# Nanobody variants against a (2Fe-2S)-binding protein

## The target and its site

The target was a (2Fe-2S)-binding protein from Sphingobacteriales bacterium UPWRP_1, possibly a single domain of the full protein. The site comprised strands around Lys7–Ala9 and Gln26–Val29, together with neighboring loops, and was largely hydrophobic.

Target sequence: MDYNWVKIAGSLPEGKELIARNTVAQLLVQGKRLYLANFDGGYYAGDARCPHAGGAMDKGWLNEKGQIVCPLHRFCFNLETGQNTDGEGFSVQTYPIRQLPDGFYIGFPVRKWWFW

Starting nanobody (VHH, 126 residues): QVQLQESGGGLVAAGGSLRLSCAASGNIFSDYTMGWYRQAPGKERELVASITSGGSTYYADSVKGRFTISRDNAKNTVYLAMASLKPEDTAVYYCAAISSRVEENVMIINAVPDYWGQGTQVTVSS

The predicted pose of the binder on its target:
Amino acid sequence: MDYNWVKIAGSLPEGKELIARNTVAQLLVQGKRLYLANFDGGYYAGDARCPHAGGAMDKGWLNEKGQIVCPLHRFCFNLETGQNTDGEGFSVQTYPIRQLPDGFYIGFPVRKWWFW
Amino acid sequence: QVQLQESGGGLVAAGGSLRLSCAASGNIFSDYTMGWYRQAPGKERELVASITSGGSTYYADSVKGRFTISRDNAKNTVYLAMASLKPEDTAVYYCAAISSRVEENVMIINAVPDYWGQGTQVTVSS
């Protein structure tokens, strides 16, 4: 998968975190509303709009399995794949987060035959 | 390192206005997202407003329409203009700097601040 990488933050001082561990925060990138999750020091992003009923994923939380929980109906999604883990067929679009020496980047898929 | 010093707090009657200032030391102020937080007695510290280096703003729902955050990068200063103040706005207000911004139109709400000021008390009498 080819990505367009957008820098979202600079490097952090030693021992500091972008958001608190095991939390979900709202991330805004060029007007696009996303969630950002820190699960045990790993960073994950995805669309803020829950695919089930439009709940605010960026106001959700992480459960003990490291899944993001939508606050509206409590559906859970895998942080890496965006797939619902409750047996429903819904998925949320996820975006990779890379930490490089100069900071943090989010990857948006290179548009080929996609609609936005 | 960045050092932050708040000023402009005080006692004000309900419905009144107050302007907080936060002077930052250091040569990288323009690269930071700046925020105002507040902490009322017995409550957790909460984000009130933030502003990116590019000027994009965020406001908590409880203050939207009444508070305005702004910054002057030439003076290394961020401001919080507070209008229509209510007794529930009574709190210690803290300035914070968040090193999470390097691009215009990127913001992380509730990013962990790297630096905090010492706080300034705002008291709104009924």

Residues are numbered sequentially along each chain, not by an antibody scheme. All structures and outcomes described here were computed, and none was tested experimentally.

The starting binder engaged the target through CDR3. Its Asn105, Met107, Ile109 and Val112 made backbone hydrogen bonds with target Gln30, Leu28, Gln26 and Leu18, respectively, while its Ile108 lay against target Leu18, Leu27 and Leu36. Each variant was made from and compared with the best design so far, called the parent.

## The base of CDR3 and the Lys7–Ala9 strand

The first change modeled was Ile98Asp, which appeared to enhance binding. Ile98, at the base of CDR3, had no stable contact with the target, whereas the aspartate formed a salt bridge with target Lys16. Binder Asp114 also paired with that lysine, and binder Glu103 gained packing and a backbone hydrogen bond with target Ile8. Charge complementarity probably outweighed the loss of some hydrophobic contact with target Val29 and Leu18. This variant became the parent.

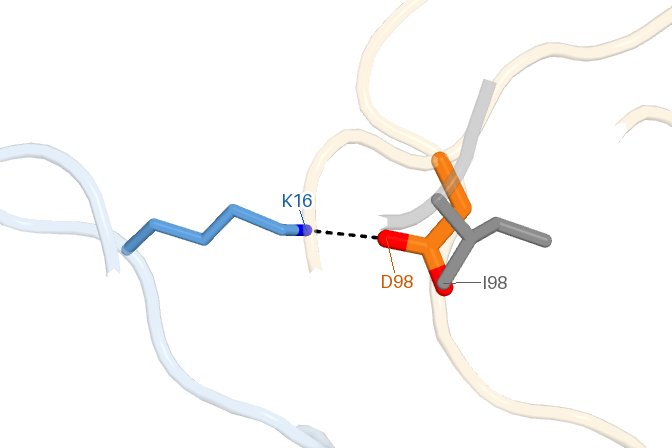
Ile98Asp beside target Lys16, with the old side chain in gray, the new one in orange and target residues in blue. Throughout, dashed lines are the polar contacts of just the one model drawn; some don't hold up in repeat predictions, and the text doesn't count them.

The predicted affinity of the Glu103Leu variant declined relative to the parent. Leucine still rested on target Lys7 but lacked the glutamate's packing and backbone bond with target Ile8. Binder Arg101 also lost its backbone bond to target Gly10, and binder Asp114 its salt bridge, suggesting a less favorable seating of CDR3.

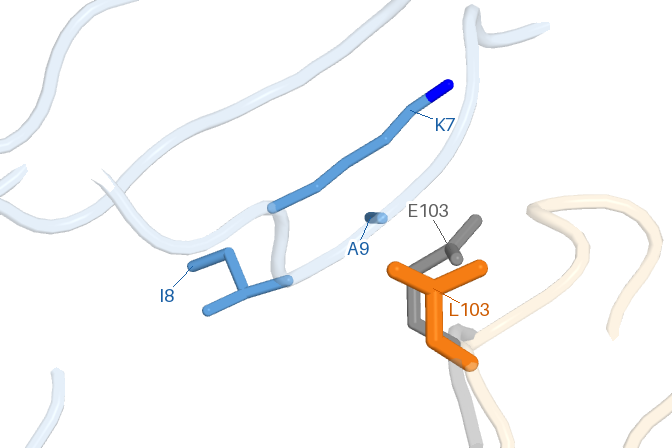
Glu103Leu with target Lys7, Ile8 and Ala9.

Glu103Phe, examined in silico, looked like a step down. The aromatic ring likewise kept only the contact with target Lys7, and the salt bridge from binder Asp98 disappeared. In this parent, glutamate seemed to hold the loop against target Ile8 better than either hydrophobic residue.

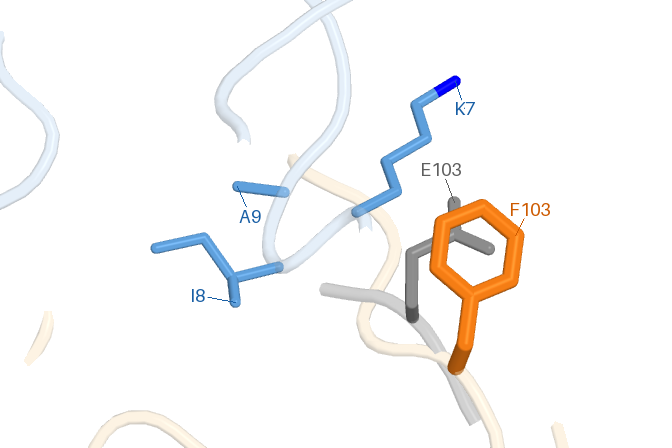
Glu103Phe with target Lys7, Ile8 and Ala9.

With Asp98Gly, predicted binding deteriorated. Glycine made no stable contact, and the gains that had accompanied the aspartate at binder Glu103 and Asp114 vanished. Since neither glycine nor isoleucine matched aspartate, the earlier benefit probably came from the carboxylate rather than from removing bulk.

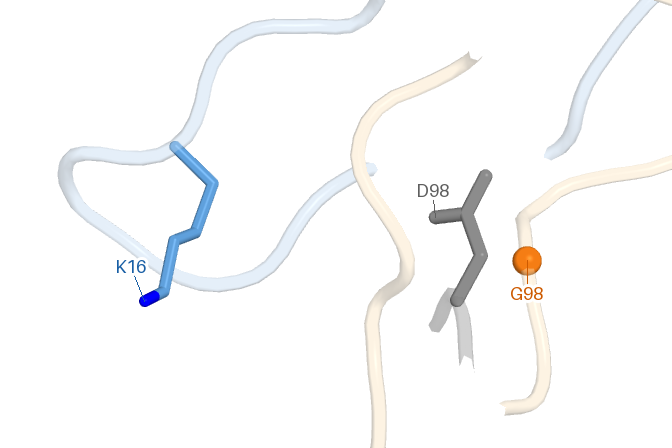
Asp98Gly beside target Lys16.

## CDR2 and the middle of CDR3

Thr52Asn, modeled in CDR2, appeared to strengthen binding. Neither residue touched the target consistently, so the contacts did not explain the gain. The change was carried forward alongside Ile98Asp.

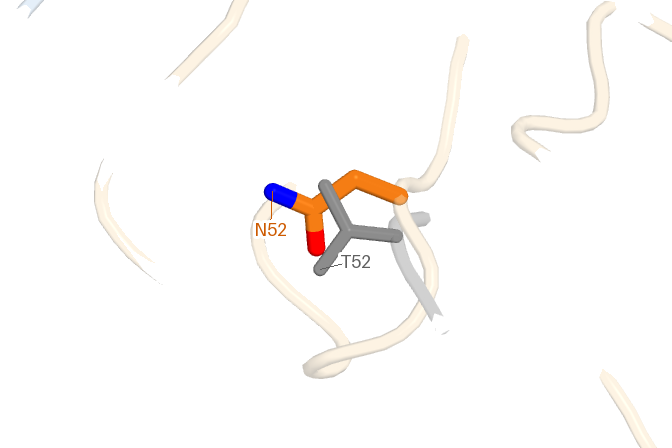
Thr52Asn, with no target residue close enough to be drawn.

When Glu103Leu was made in this new parent, computed affinity again fell. Leucine retained the contact with target Lys7 and gave up those with target Ile8. No other contacts shifted this time, which pointed to the local loss as the likely cause.

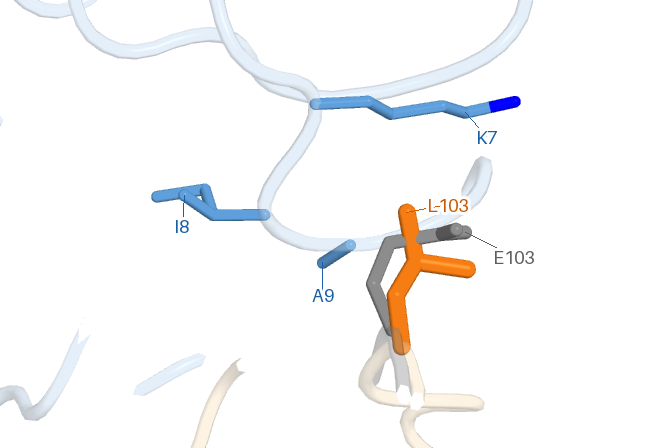
Glu103Leu with target Lys7, Ile8 and Ala9.

In silico, Glu103Trp+Met107Tyr+Ala111Tyr looked like a severe setback, and the binder could not be placed reliably. In the parent, Glu103 had engaged target Lys7 and Ile8, Met107 had packed and hydrogen-bonded with target Leu28, and Ala111 had grazed target Leu18. The aromatic side chains may have crowded the interface, but no single change could be blamed.

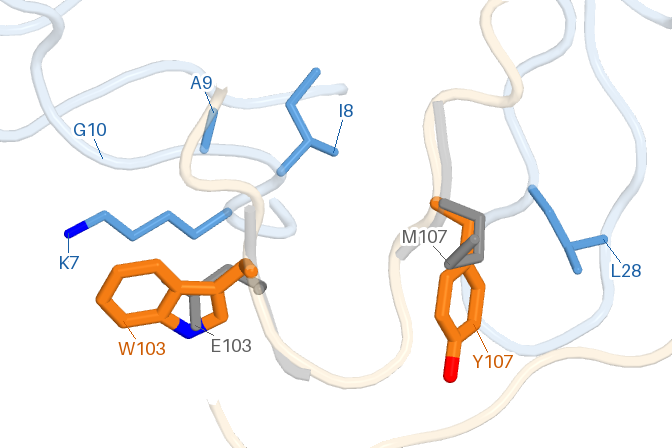
Glu103Trp and Met107Tyr with target Lys7, Ile8, Ala9, Gly10 and Leu28.

With Asn110Arg, predicted binding held about steady. Asparagine had only brushed target Ile19, whereas arginine lay against it and hydrogen-bonded to the backbone of target Leu18. The loss of the salt bridge from binder Asp98 may have canceled these gains, and the parent was retained.

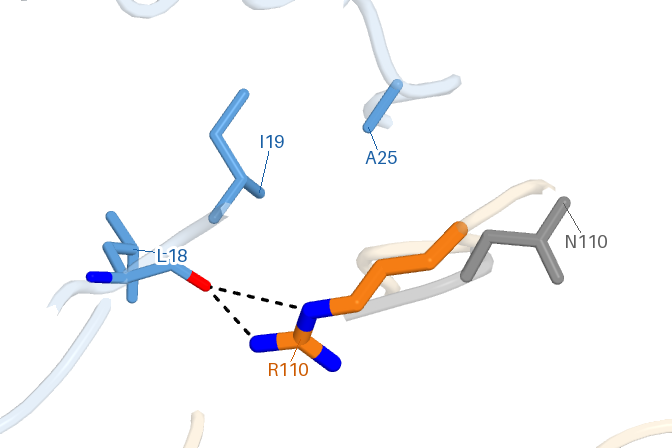
Asn110Arg with target Leu18, Ile19 and Ala25.

The modeled Val106Met change appeared to impair binding. Valine had packed against target Ile8, and methionine additionally reached target Val29 and Gln30. The wider contact did not account for the decline, although a compact, branched side chain may steady the loop better than a long, flexible one.

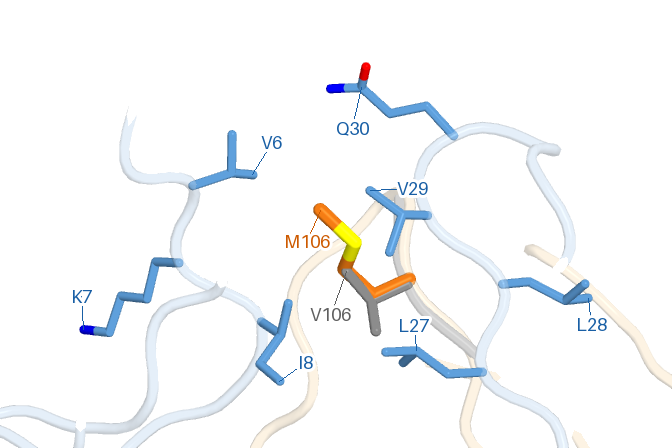
Val106Met with target Val6–Ile8 and Leu27–Gln30.

## CDR1 and the flanks of CDR3

The predicted affinity of Phe29Ser+Arg101Leu+Glu103Leu improved greatly over the parent. Binder position 29, in CDR1, had no stable target contact before or after. Leu101 lacked the arginine's backbone bond to target Gly10 and instead lightly touched target Ile8, Ala9 and Leu18. Leu103 packed against target Lys7 and Ile8, without the glutamate's backbone bond.

Elsewhere, binder Ser100 gained hydrogen bonds to the target's Gly10 backbone and Lys16, and framework Asp61 formed a salt bridge with target Lys59. Binder Asn105 left target Gln30, and binder Asp114 lost its salt bridge. The loop seemed to have reseated, but the gain could not be assigned to one change. Because Glu103Leu had been unfavorable alone, its effect here was either context-dependent or outweighed by the others. All three changes passed into the new parent.

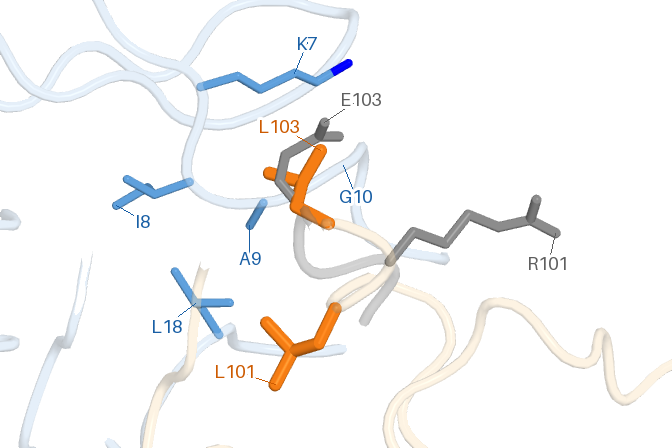
Glu103Leu and Arg101Leu with target Lys7, Ile8, Ala9, Gly10 and Leu18.

Evaluated in silico, Met107Phe+Ala111Tyr+Asp114Trp looked far worse and yielded no dependable binding arrangement. The parent's Met107 had engaged target Leu28, its Ala111 had skimmed target Leu18 and Ile19, and its Asp114 had rested against target Lys16. Both aromatic combinations altered binder positions 107 and 111, hinting at limited room there, though neither position was tested alone.

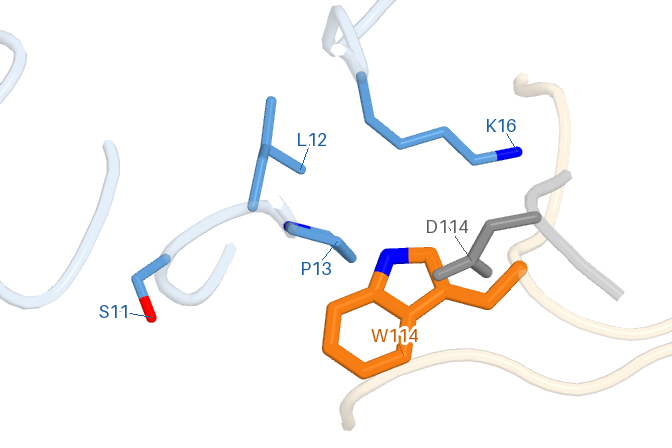
Asp114Trp with target Ser11, Leu12, Pro13 and Lys16.

With Asn110Leu, predicted binding deteriorated sharply. Leucine extended the asparagine's faint contact with target Ile19 to Val24 and Ala25, but binder Val112 lost its packing on target Ala20. Binder Asn105 and Asp114 regained their earlier interactions without rescuing the variant. Given the earlier tolerance of arginine, this position seemed to prefer a polar side chain.

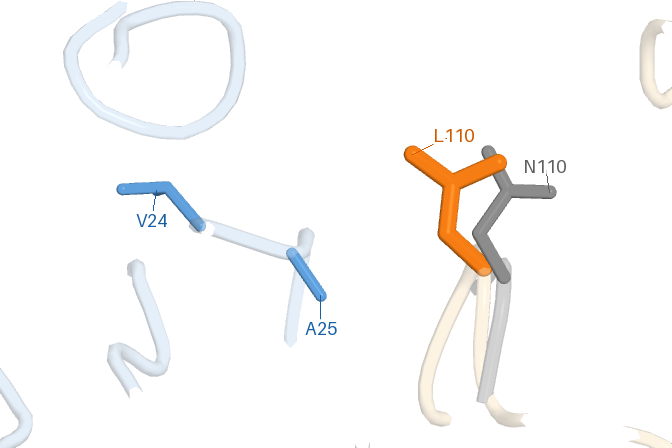
Asn110Leu with target Val24 and Ala25.

Ser100Gln, as modeled, appeared to weaken binding severely. Glutamine kept the backbone bond to target Gly10 and reached target Leu12 and Pro13, but lost the serine's hydrogen bond to target Lys16. The short hydroxyl side chain was probably better placed for that lysine.

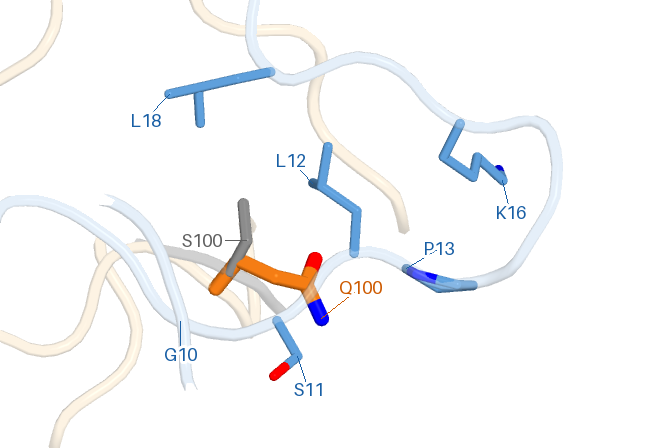
Ser100Gln with target Gly10–Pro13, Lys16 and Leu18.

The computed affinity of Leu101His dropped far below that of the parent. Histidine exchanged the leucine's light contacts with target Ile8, Ala9 and Leu18 for a backbone bond to target Gly10. Binder Ser100 lost its bond to target Lys16, and binder Val112 left target Ala20. Binder Asn105 and Asp114 resumed their former interactions, suggesting a partial return to the earlier seating.

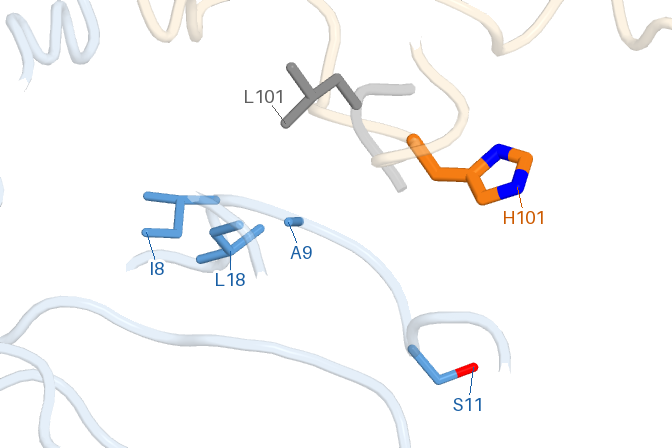
Leu101His with target Ile8, Ala9, Ser11 and Leu18.

In silico, Leu101Trp also looked like a large step backward. Tryptophan made the same exchange as histidine, while binder Ser100 lost its bonds to target Gly10 and Lys16, and binder Asp61 its salt bridge. Arginine, histidine and tryptophan at this position had all bonded to target Gly10, so leucine may have helped by leaving that partner to binder Ser100.

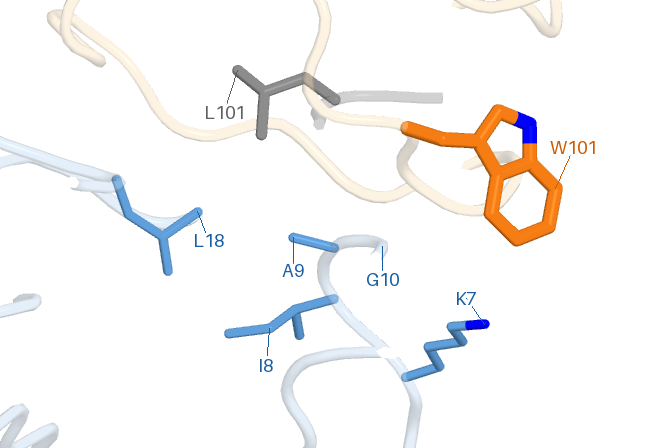
Leu101Trp with target Lys7, Ile8, Ala9, Gly10 and Leu18.

## The complete interface

The best design carried Phe29Ser+Thr52Asn+Ile98Asp+Arg101Leu+Glu103Leu. It was predicted to bind far better than the starting nanobody, with a confidently modeled interface.

Final sequence: QVQLQESGGGLVAAGGSLRLSCAASGNISSDYTMGWYRQAPGKERELVASINSGGSTYYADSVKGRFTISRDNAKNTVYLAMASLKPEDTAVYYCAADSSLVLENVMIINAVPDYWGQGTQVTVSS

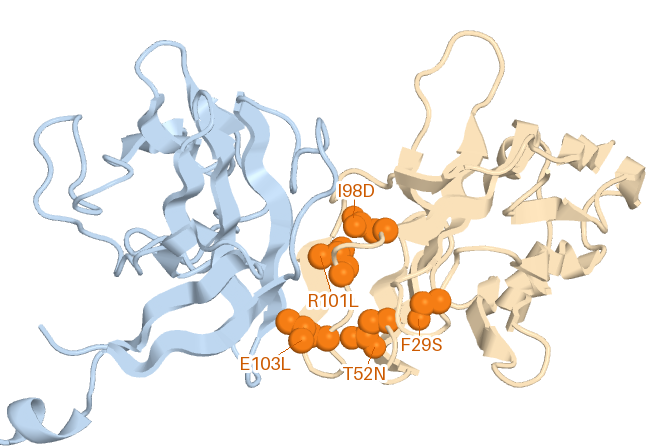
The whole final complex, with the target in pale blue, the binder in pale orange and side chains that differ from the start as orange spheres.

The predictions favored a CDR3 whose Met107, Ile109 and Val112 paired with the backbone of target Leu28, Gln26 and Leu18. Aliphatic side chains covered the hydrophobic surface, with binder Val106 on target Ile8 and Val29, and binder Ile108 on target Leu18, Leu27 and Leu36. Target Lys16 was best served by an acidic residue at binder position 98 and a small hydrogen-bonding residue at 100, while binder Asp61 complemented target Lys59.

The models also preferred leucine at binder position 101 and a polar residue at 110, and accepted leucine at 103 only alongside Phe29Ser+Arg101Leu. They disfavored longer side chains at 100 and 106, and every variant that introduced aromatic residues into CDR3, alone or in combination.